Side-chain preferences of a minibinder against a Bacteroidota penicillinase repressor

The starting design was a 63-residue minibinder that laid two helices across a mostly helical surface of a penicillinase repressor from Bacteroidota.

Target sequence: MVKLSKSEEQLMEYIWKAGRAFMKDLIDSFPDPKPANTTVATLLKRMTEKGVISYTQYGNSREYYPLIKKADYFSKHVNSMIRNYFDDSVLQFASFFTKETNLSKEQLEELKQIVDHQIESLGKRKKKK

Starting design: SSQLPEDAERLANFGKSFHEDYKEQAERAEPGSEEHRRSKALSIFNLLMHIAMRAFARRAAAQ

Backbone model:
Amino acid sequence: MVKLSKSEEQLMEYIWKAGRAFMKDLIDSFPDPKPANTTVATLLKRMTEKGVISYTQYGNSREYYPLIKKADYFSKHVNSMIRNYFDDSVLQFASFFTKETNLSKEQLEELKQIVDHQIESLGKRKKKK
Amino acid sequence: SSQLPEDAERLANFGKSFHEDYKEQAERAEPGSEEHRRSKALSIFNLLMHIAMRAFARRAAAQ
């Protein structure tokens, strides 16, 4: 997985939200003061070289679109966090999470439904690892 | 390590981003539908991820 700079991640978020976007649309997505055209162009070039976006050429304009899914990028960083800072232990991560968030019983039951659904998609107890 | 506060803040930012995505998805879904309930649960989970990772980042930065 490729590492994006902070600025590249911010721009990537705008691209994921738009699905497809011209450079003007991306610049307009930034809060004021807007970044310079050359700054955004440099970021787009780097991100293209990293293989996270591509574009379709329409005359003198390029319409950019993502090559990687936001969810895949996020899950890779979650797994890295668990590996590096929680001893590769989902249970240690979950313990920290529940301690810090003070979840209600109802909220915990809702989250349990998500876990149960994922377990069903992996098949019944045949895949324990 | 020196990367921990940045790693935690990155996840906090994505948690907020996904929270907003799932919140919008839940608002567009039919009330009472399975999609509505799942999207709302995922929205809540990602808001909690945002909160937890911000707390983790603050603790790491305070050391």
């Amino acid at each position: 997985m490729v590492k994006l700079s902070k600025s590249e991640e911010q721009l990537m978020e705008y691209i994921w939200k738009a699905g497809r976007a011209f450079m003007k649309d991306l610049i307009d997505s930034f809060p004021d003061p807007k970044p310079a055209n050359t700054t955004v162009a440099t970021l787009l070039k780097r991100m293209t070289e990293k293989g996270v976006i591509s574009y379709t050429q329409y005359g003198n304009s390029r319409e950019y679109y993502p090559l990687i899914k936001k969810a895949d990028y996020f899950s890779k960083h979650v797994n890295s966090m668990i590996r590096n800072y929680f001893d590769d232990s989902v249970l240690q991560f979950a313990s920290f999470f529940t301690k810090e968030t003070n979840l209600s019983k109802e909220q915990l039951e809702e989250l349990k439904q998500i876990v149960d659904h994922q377990i069903e998609s992996l098949g019944k107890r045949k895949k324990k690892k | 390590s020196s990367q921990l506060p940045e790693d935690a803040e990155r996840l906090a930012n994505f948690g907020k981003s996904f929270h907003e995505d799932y919140k919008e998805q839940a608002e567009r879904a039919e009330p009472g539908s399975e999609e509505h309930r799942r999207s709302k649960a995922l929205s809540i989970f990602n808001l909690l991820m945002h909160i937890a990772m911000r707390a983790f980042a603050r603790r790491a930065a305070a050391q």

On binder helix 1, L4, L11, F14 and F18 followed a target stretch that included Y85, M81, H77, F74 and K70, with salt bridges alongside. On binder helix 2, F45, L48, M49 and A52 gathered around target F97, while F56 reached target M81, F86 and F96.

All structures and effects on binding described here were computed, not measured. Each mutant was compared with the parent sequence, meaning the best design up to that point.

1. A55→R replaced a helix 2 alanine that rested against target E100. Predicted affinity was higher, and the mutation was kept. The arginine formed a hydrogen bond to the backbone of E100, so the gain probably came from a long, polar side chain offering an interaction that a methyl group cannot.

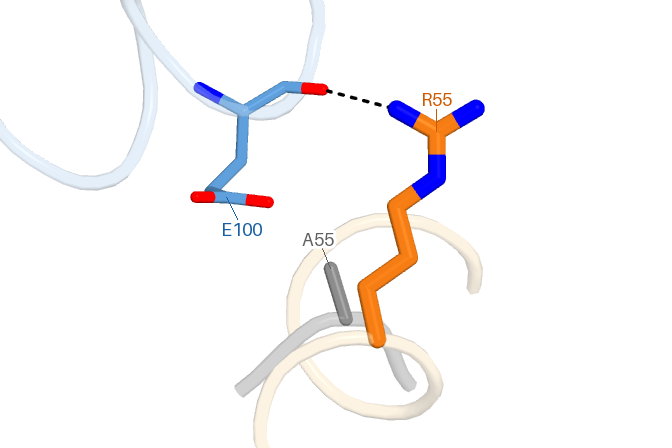
A55→R beside target E100, with the old side chain in gray, the new one in orange and the target in blue. The close-ups each come from a single predicted structure, whose polar contacts are dashed; the text follows the consensus of the predictions, so the two can differ.

2. A52→G removed the helix 2 methyl group that lay against target F97. Predicted binding was reduced, and the alanine stayed. Glycine only grazed the target, and binder F45 also lost its contact with target F97. The mutation likely left a gap, and glycine's flexibility may have loosened the helix.

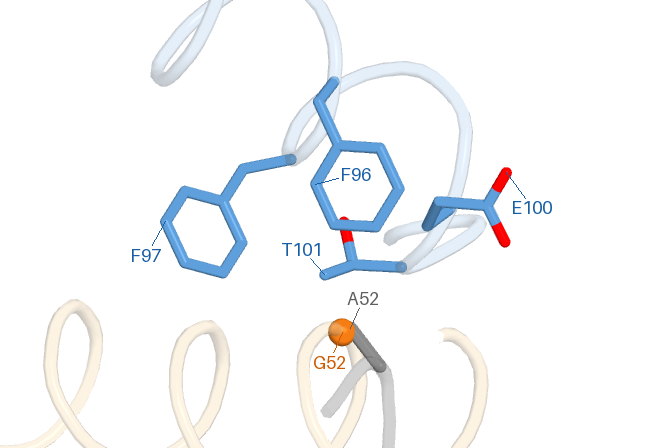
A52→G with target F96, F97, E100 and T101.

3. A8→I enlarged a helix 1 residue that only brushed target M81. Predicted affinity was far lower, so the mutant was dropped. It could not be placed reliably on the target, leaving no contacts to interpret. One possibility is that a branched side chain did not fit here.

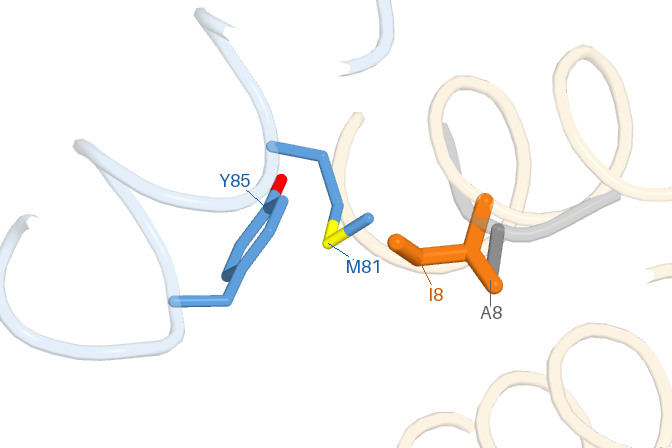
A8→I with target M81 and Y85.

4. F56→W expanded a helix 2 ring that met target M81, F86 and F96. Predicted binding was essentially unchanged, and the parent sequence stood. Tryptophan held those partners and added target Y85, but binder L4 lost target M81 and binder M53 lost target F93. The gains and losses may have cancelled.

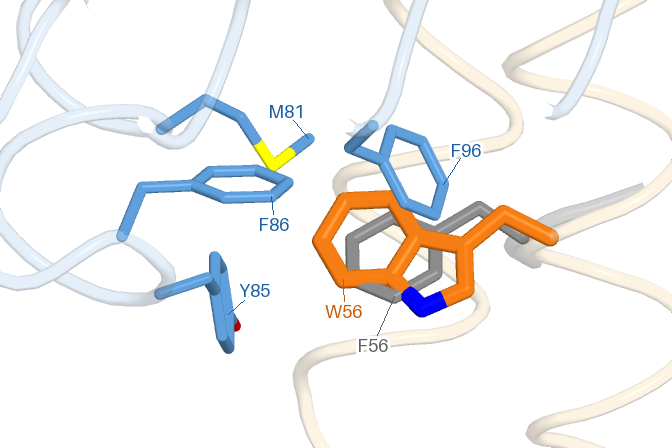
F56→W among target M81, Y85, F86 and F96.

5. L4→F altered the start of helix 1, where leucine nestled against target M81 and Y85 and made a backbone hydrogen bond to the latter. Predicted binding was sharply reduced, and leucine was retained. No trustworthy bound arrangement emerged, so it is only a guess that the rigid ring was too bulky.

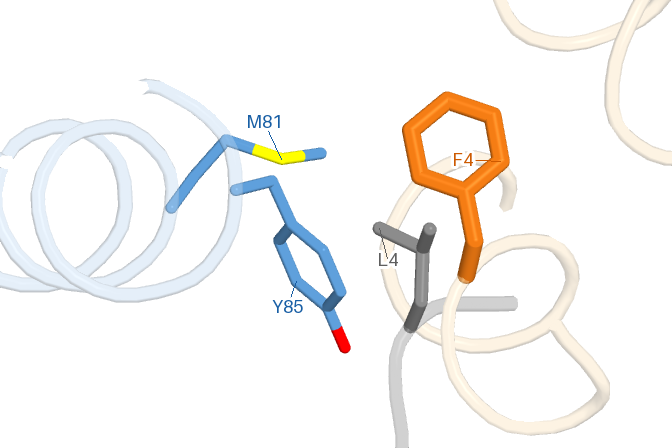
L4→F beside target M81 and Y85.

6. A52→L put a larger hydrophobic side chain in place of the alanine touching target F97. The mutant had lower predicted affinity and was set aside. Leucine reached target F97, E100 and T101, while the salt bridge from binder E24 to target K17 disappeared. Since glycine also fared worse, this spot seemed sized for alanine, with extra bulk perhaps shifting the binder.

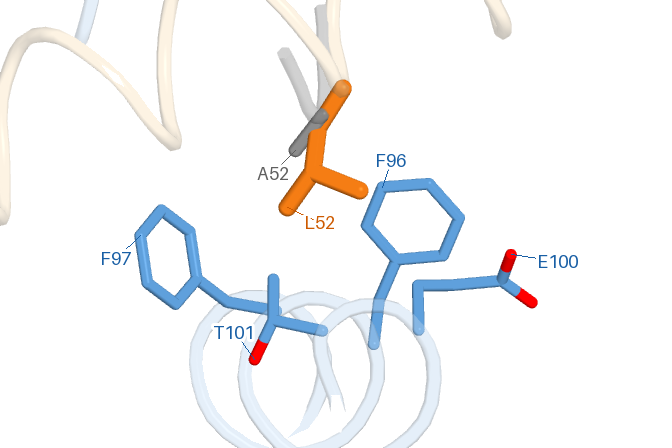
A52→L with target F96, F97, E100 and T101.

7. R10→K and L11→N came together on helix 1. The arginine had touched target H77 and paired with target E9, and the leucine had sat among target F74, H77, V78 and M81. Predicted binding was reduced, and neither mutation was kept. Lysine preserved the salt bridge, whereas asparagine lost F74 and M81. A polar amide in a hydrophobic patch is the likelier cause, though the two effects were not separated.

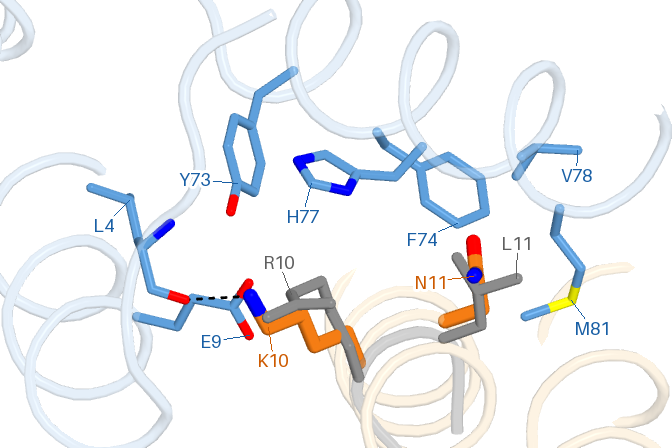
R10→K and L11→N with target residues including E9, F74, H77, V78 and M81.

8. F14→L exchanged a helix 1 ring that contacted target E9, W16, K70, Y73 and F74. Predicted binding improved, making this mutant the parent sequence. Leucine touched only Y73 and F74, but binder D7 gained a salt bridge to target K3, and binder R10 reached target Y73 and the backbone of target L4. The smaller side chain may have let neighboring residues settle closer.

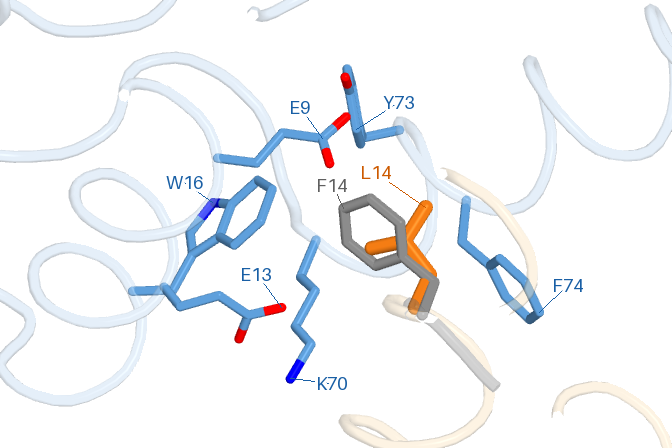
F14→L with target E9, E13, W16, K70, Y73 and F74.

9. R37→W changed a helix 2 arginine that had no consistent partner on the target. Predicted affinity came out lower, and arginine remained. Tryptophan lay against target Q113, I114 and H117, hydrogen bonding to the histidine, while target L111 traded binder F45 for binder I44. The added contacts may have come at the expense of the helix's existing fit.

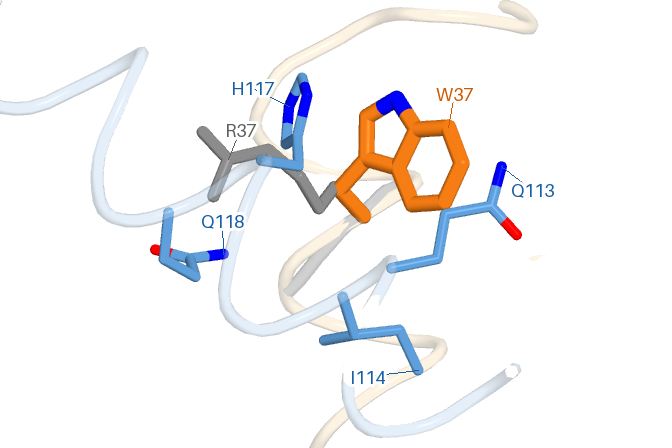
R37→W near target Q113, I114, H117 and Q118, with the old binder overlaid on the new pose.

10. L14→H substituted an imidazole for the leucine lying against target Y73 and F74. A large reduction in predicted binding ruled it out. Histidine touched the same two rings, but binder D7 lost its salt bridge to target K3 and binder R10 lost target Y73. A polar ring was probably costly to bury against this aromatic surface.

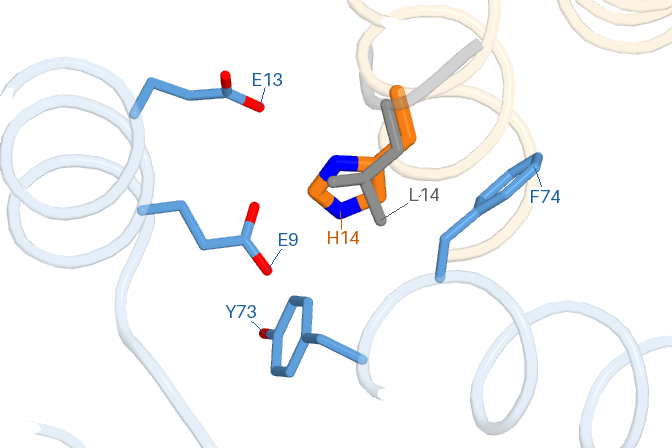
L14→H with target E9, E13, Y73 and F74.

11. R10→Y replaced an arginine that contacted target K3, Y73 and H77, bonded to the backbone of target L4 and formed a salt bridge with target E9. Predicted affinity was much lower, so the parent sequence stood. Tyrosine made hydrogen bonds to E9 and Y73, but these apparently could not make up for the lost charge pair and backbone bond. Binder D21 also ended up near the similarly charged target E13.

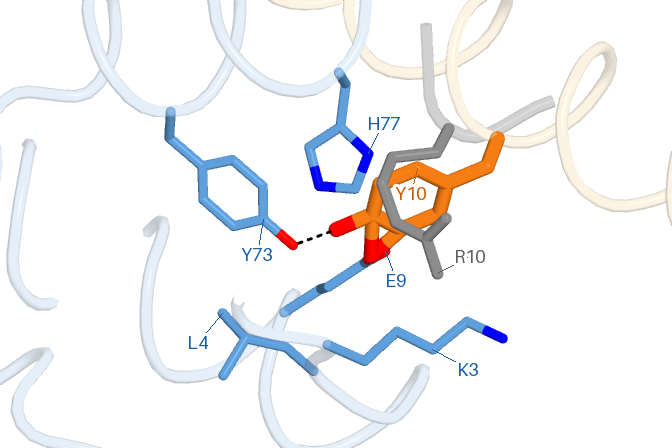
R10→Y with target K3, L4, E9, Y73 and H77.

12. N13→R lengthened a helix 1 residue that made no lasting contact with the target. This mutant had higher predicted affinity and was carried forward. Arginine lay along target K6 and formed a salt bridge with target E9. Its reach and positive charge likely explain the benefit, even though binder R10 no longer nestled against that glutamate.

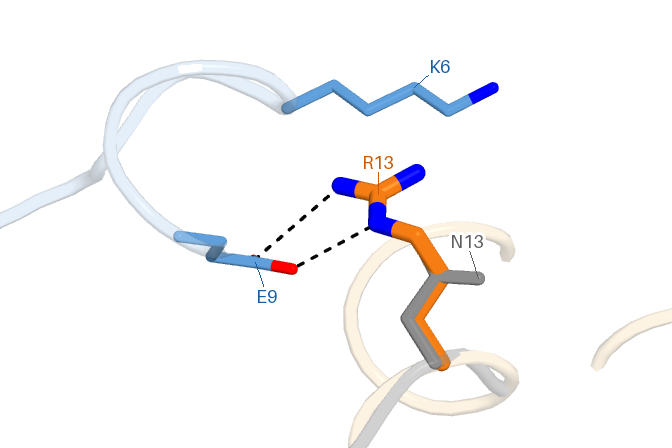
N13→R beside target K6 and E9.

13. L14→Y placed a phenol ring where leucine met target Y73 and F74. Predicted binding was greatly reduced, and leucine stayed. Tyrosine added contacts with target E9 and W16, yet binder D7 and R10 both lost their hold on target K3. Phenylalanine, histidine and tyrosine all lacked that D7 salt bridge, suggesting that a ring here kept helix 1 from seating as well.

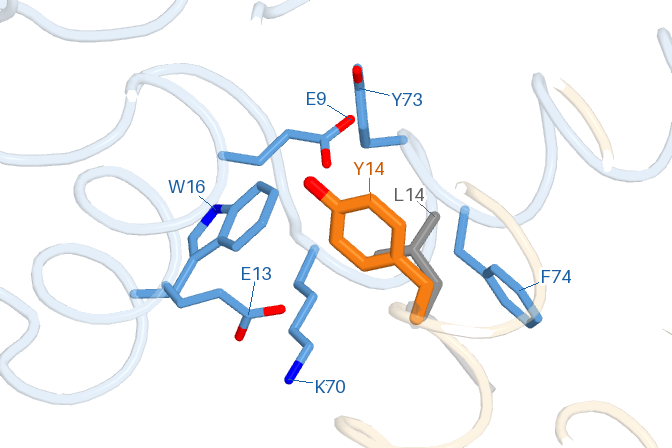
L14→Y with target E9, E13, W16, K70, Y73 and F74.

14. R55→V swapped out the arginine that was hydrogen bonded to the backbone of target E100. Predicted affinity was lower, and the mutation was discarded. Valine leaned on E100, much as alanine had, and binder I51 picked up target T101. Both nonpolar residues trailed arginine, pointing to the hydrogen bond as the useful feature.

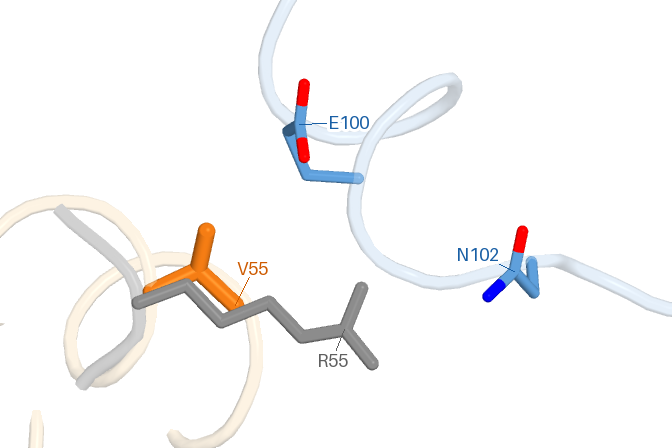
R55→V with target E100 and N102.

15. F18→L and I44→T changed both helices at once. The phenylalanine had touched target K70, A71 and F74, and the isoleucine target Q107 and E110. Predicted binding improved, and both entered the parent sequence. Each new residue kept its predecessor's partners, and threonine added a hydrogen bond to E110. A hydroxyl plausibly suited that polar patch, but neither mutation can be credited alone.

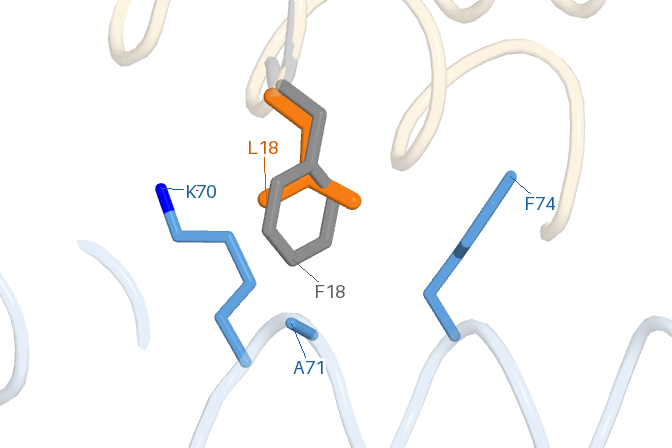
F18→L with target K70, A71 and F74.

16. M49→F replaced a helix 2 methionine tucked among target F74, F93 and F97. The result was lower predicted affinity, so methionine was retained. Phenylalanine added target V78, but binder L18 lost target A71 and binder M53 lost target M81. A flexible chain probably fitted between the target's rings more easily than another rigid ring.

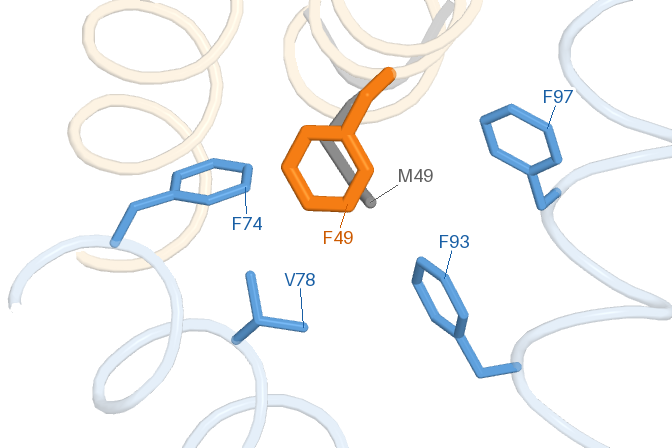
M49→F among target F74, V78, F93 and F97.

17. K40→R altered a helix 2 lysine in marginal contact with target E110. Predicted binding stayed about the same, and the mutation was not adopted. Arginine did form a salt bridge with E110. At the edge of an interface, competition from water may leave such a pair with little net value.

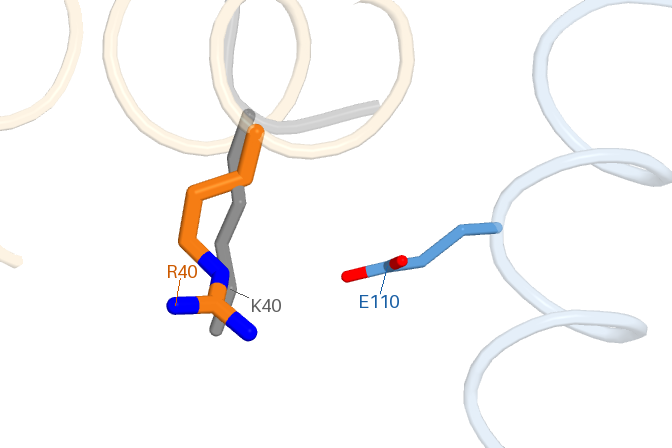
K40→R beside target E110.

18. A8→I was tried on the current parent sequence, where the alanine still only skimmed target M81. Predicted binding was reduced, and alanine stayed. Isoleucine found no stable partner, while binder L4 lost both its contact with target M81 and its backbone hydrogen bond to target Y85. Disturbing the start of helix 1 could also account for the larger loss in mutant 3.

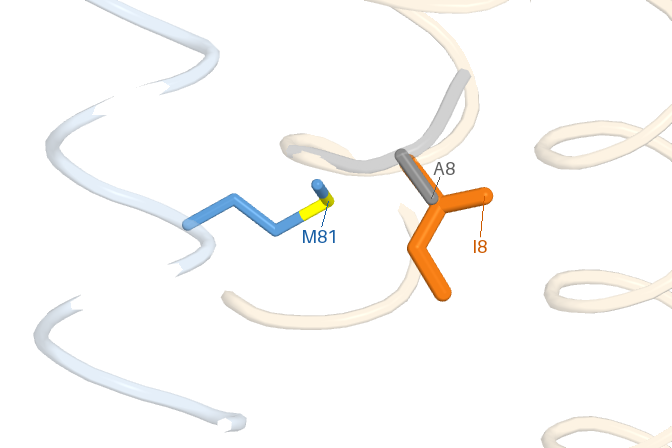
A8→I beside target M81.

The best design overall was mutant 15, which carried N13→R, F14→L, F18→L, I44→T and A55→R. Its predicted affinity was far higher than that of the starting design, and its interface was modelled with confidence.

Final design: SSQLPEDAERLARLGKSLHEDYKEQAERAEPGSEEHRRSKALSTFNLLMHIAMRRFARRAAAQ

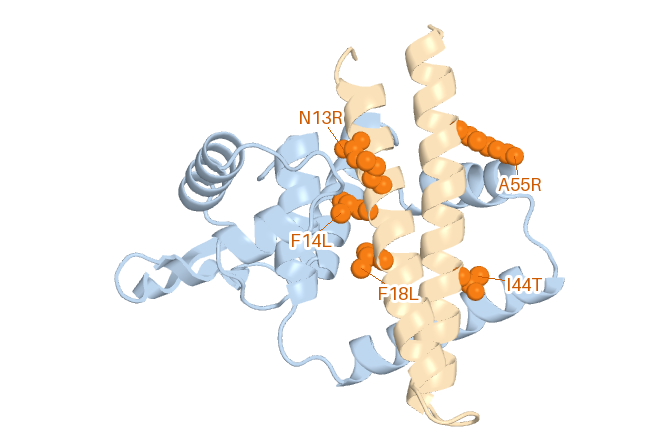
The final complex, with the target in pale blue, the binder in pale orange and the side chains that differ from the start as orange spheres.

For this target, the predictions favored a closely fitted hydrophobic core. On helix 1, that meant leucines at binder positions 4, 11, 14 and 18, covering the target from Y85 to K70, with the clearest evidence at 14. On helix 2, it meant binder F45, L48, a flexible M49 and a small A52 around target F97, plus either phenylalanine or tryptophan at binder position 56.

Around that core, they favored polar side chains with specific partners: arginines at binder positions 10 and 13 near target E9, and another at 55 reaching the backbone of target E100. Binder D7, D21 and R59 paired with target K3, K70 and E100, respectively, and binder T44 bonded to target E110, though none of these was tested alone.

The changes to avoid were rings at binder positions 4, 10, 14, 37 and 49, extra bulk at 8 and 52, glycine at 52, short nonpolar residues at 55 and probably a polar residue at 11. Larger side chains often gained contacts of their own while costing others elsewhere, so each mutation is best judged across the whole interface.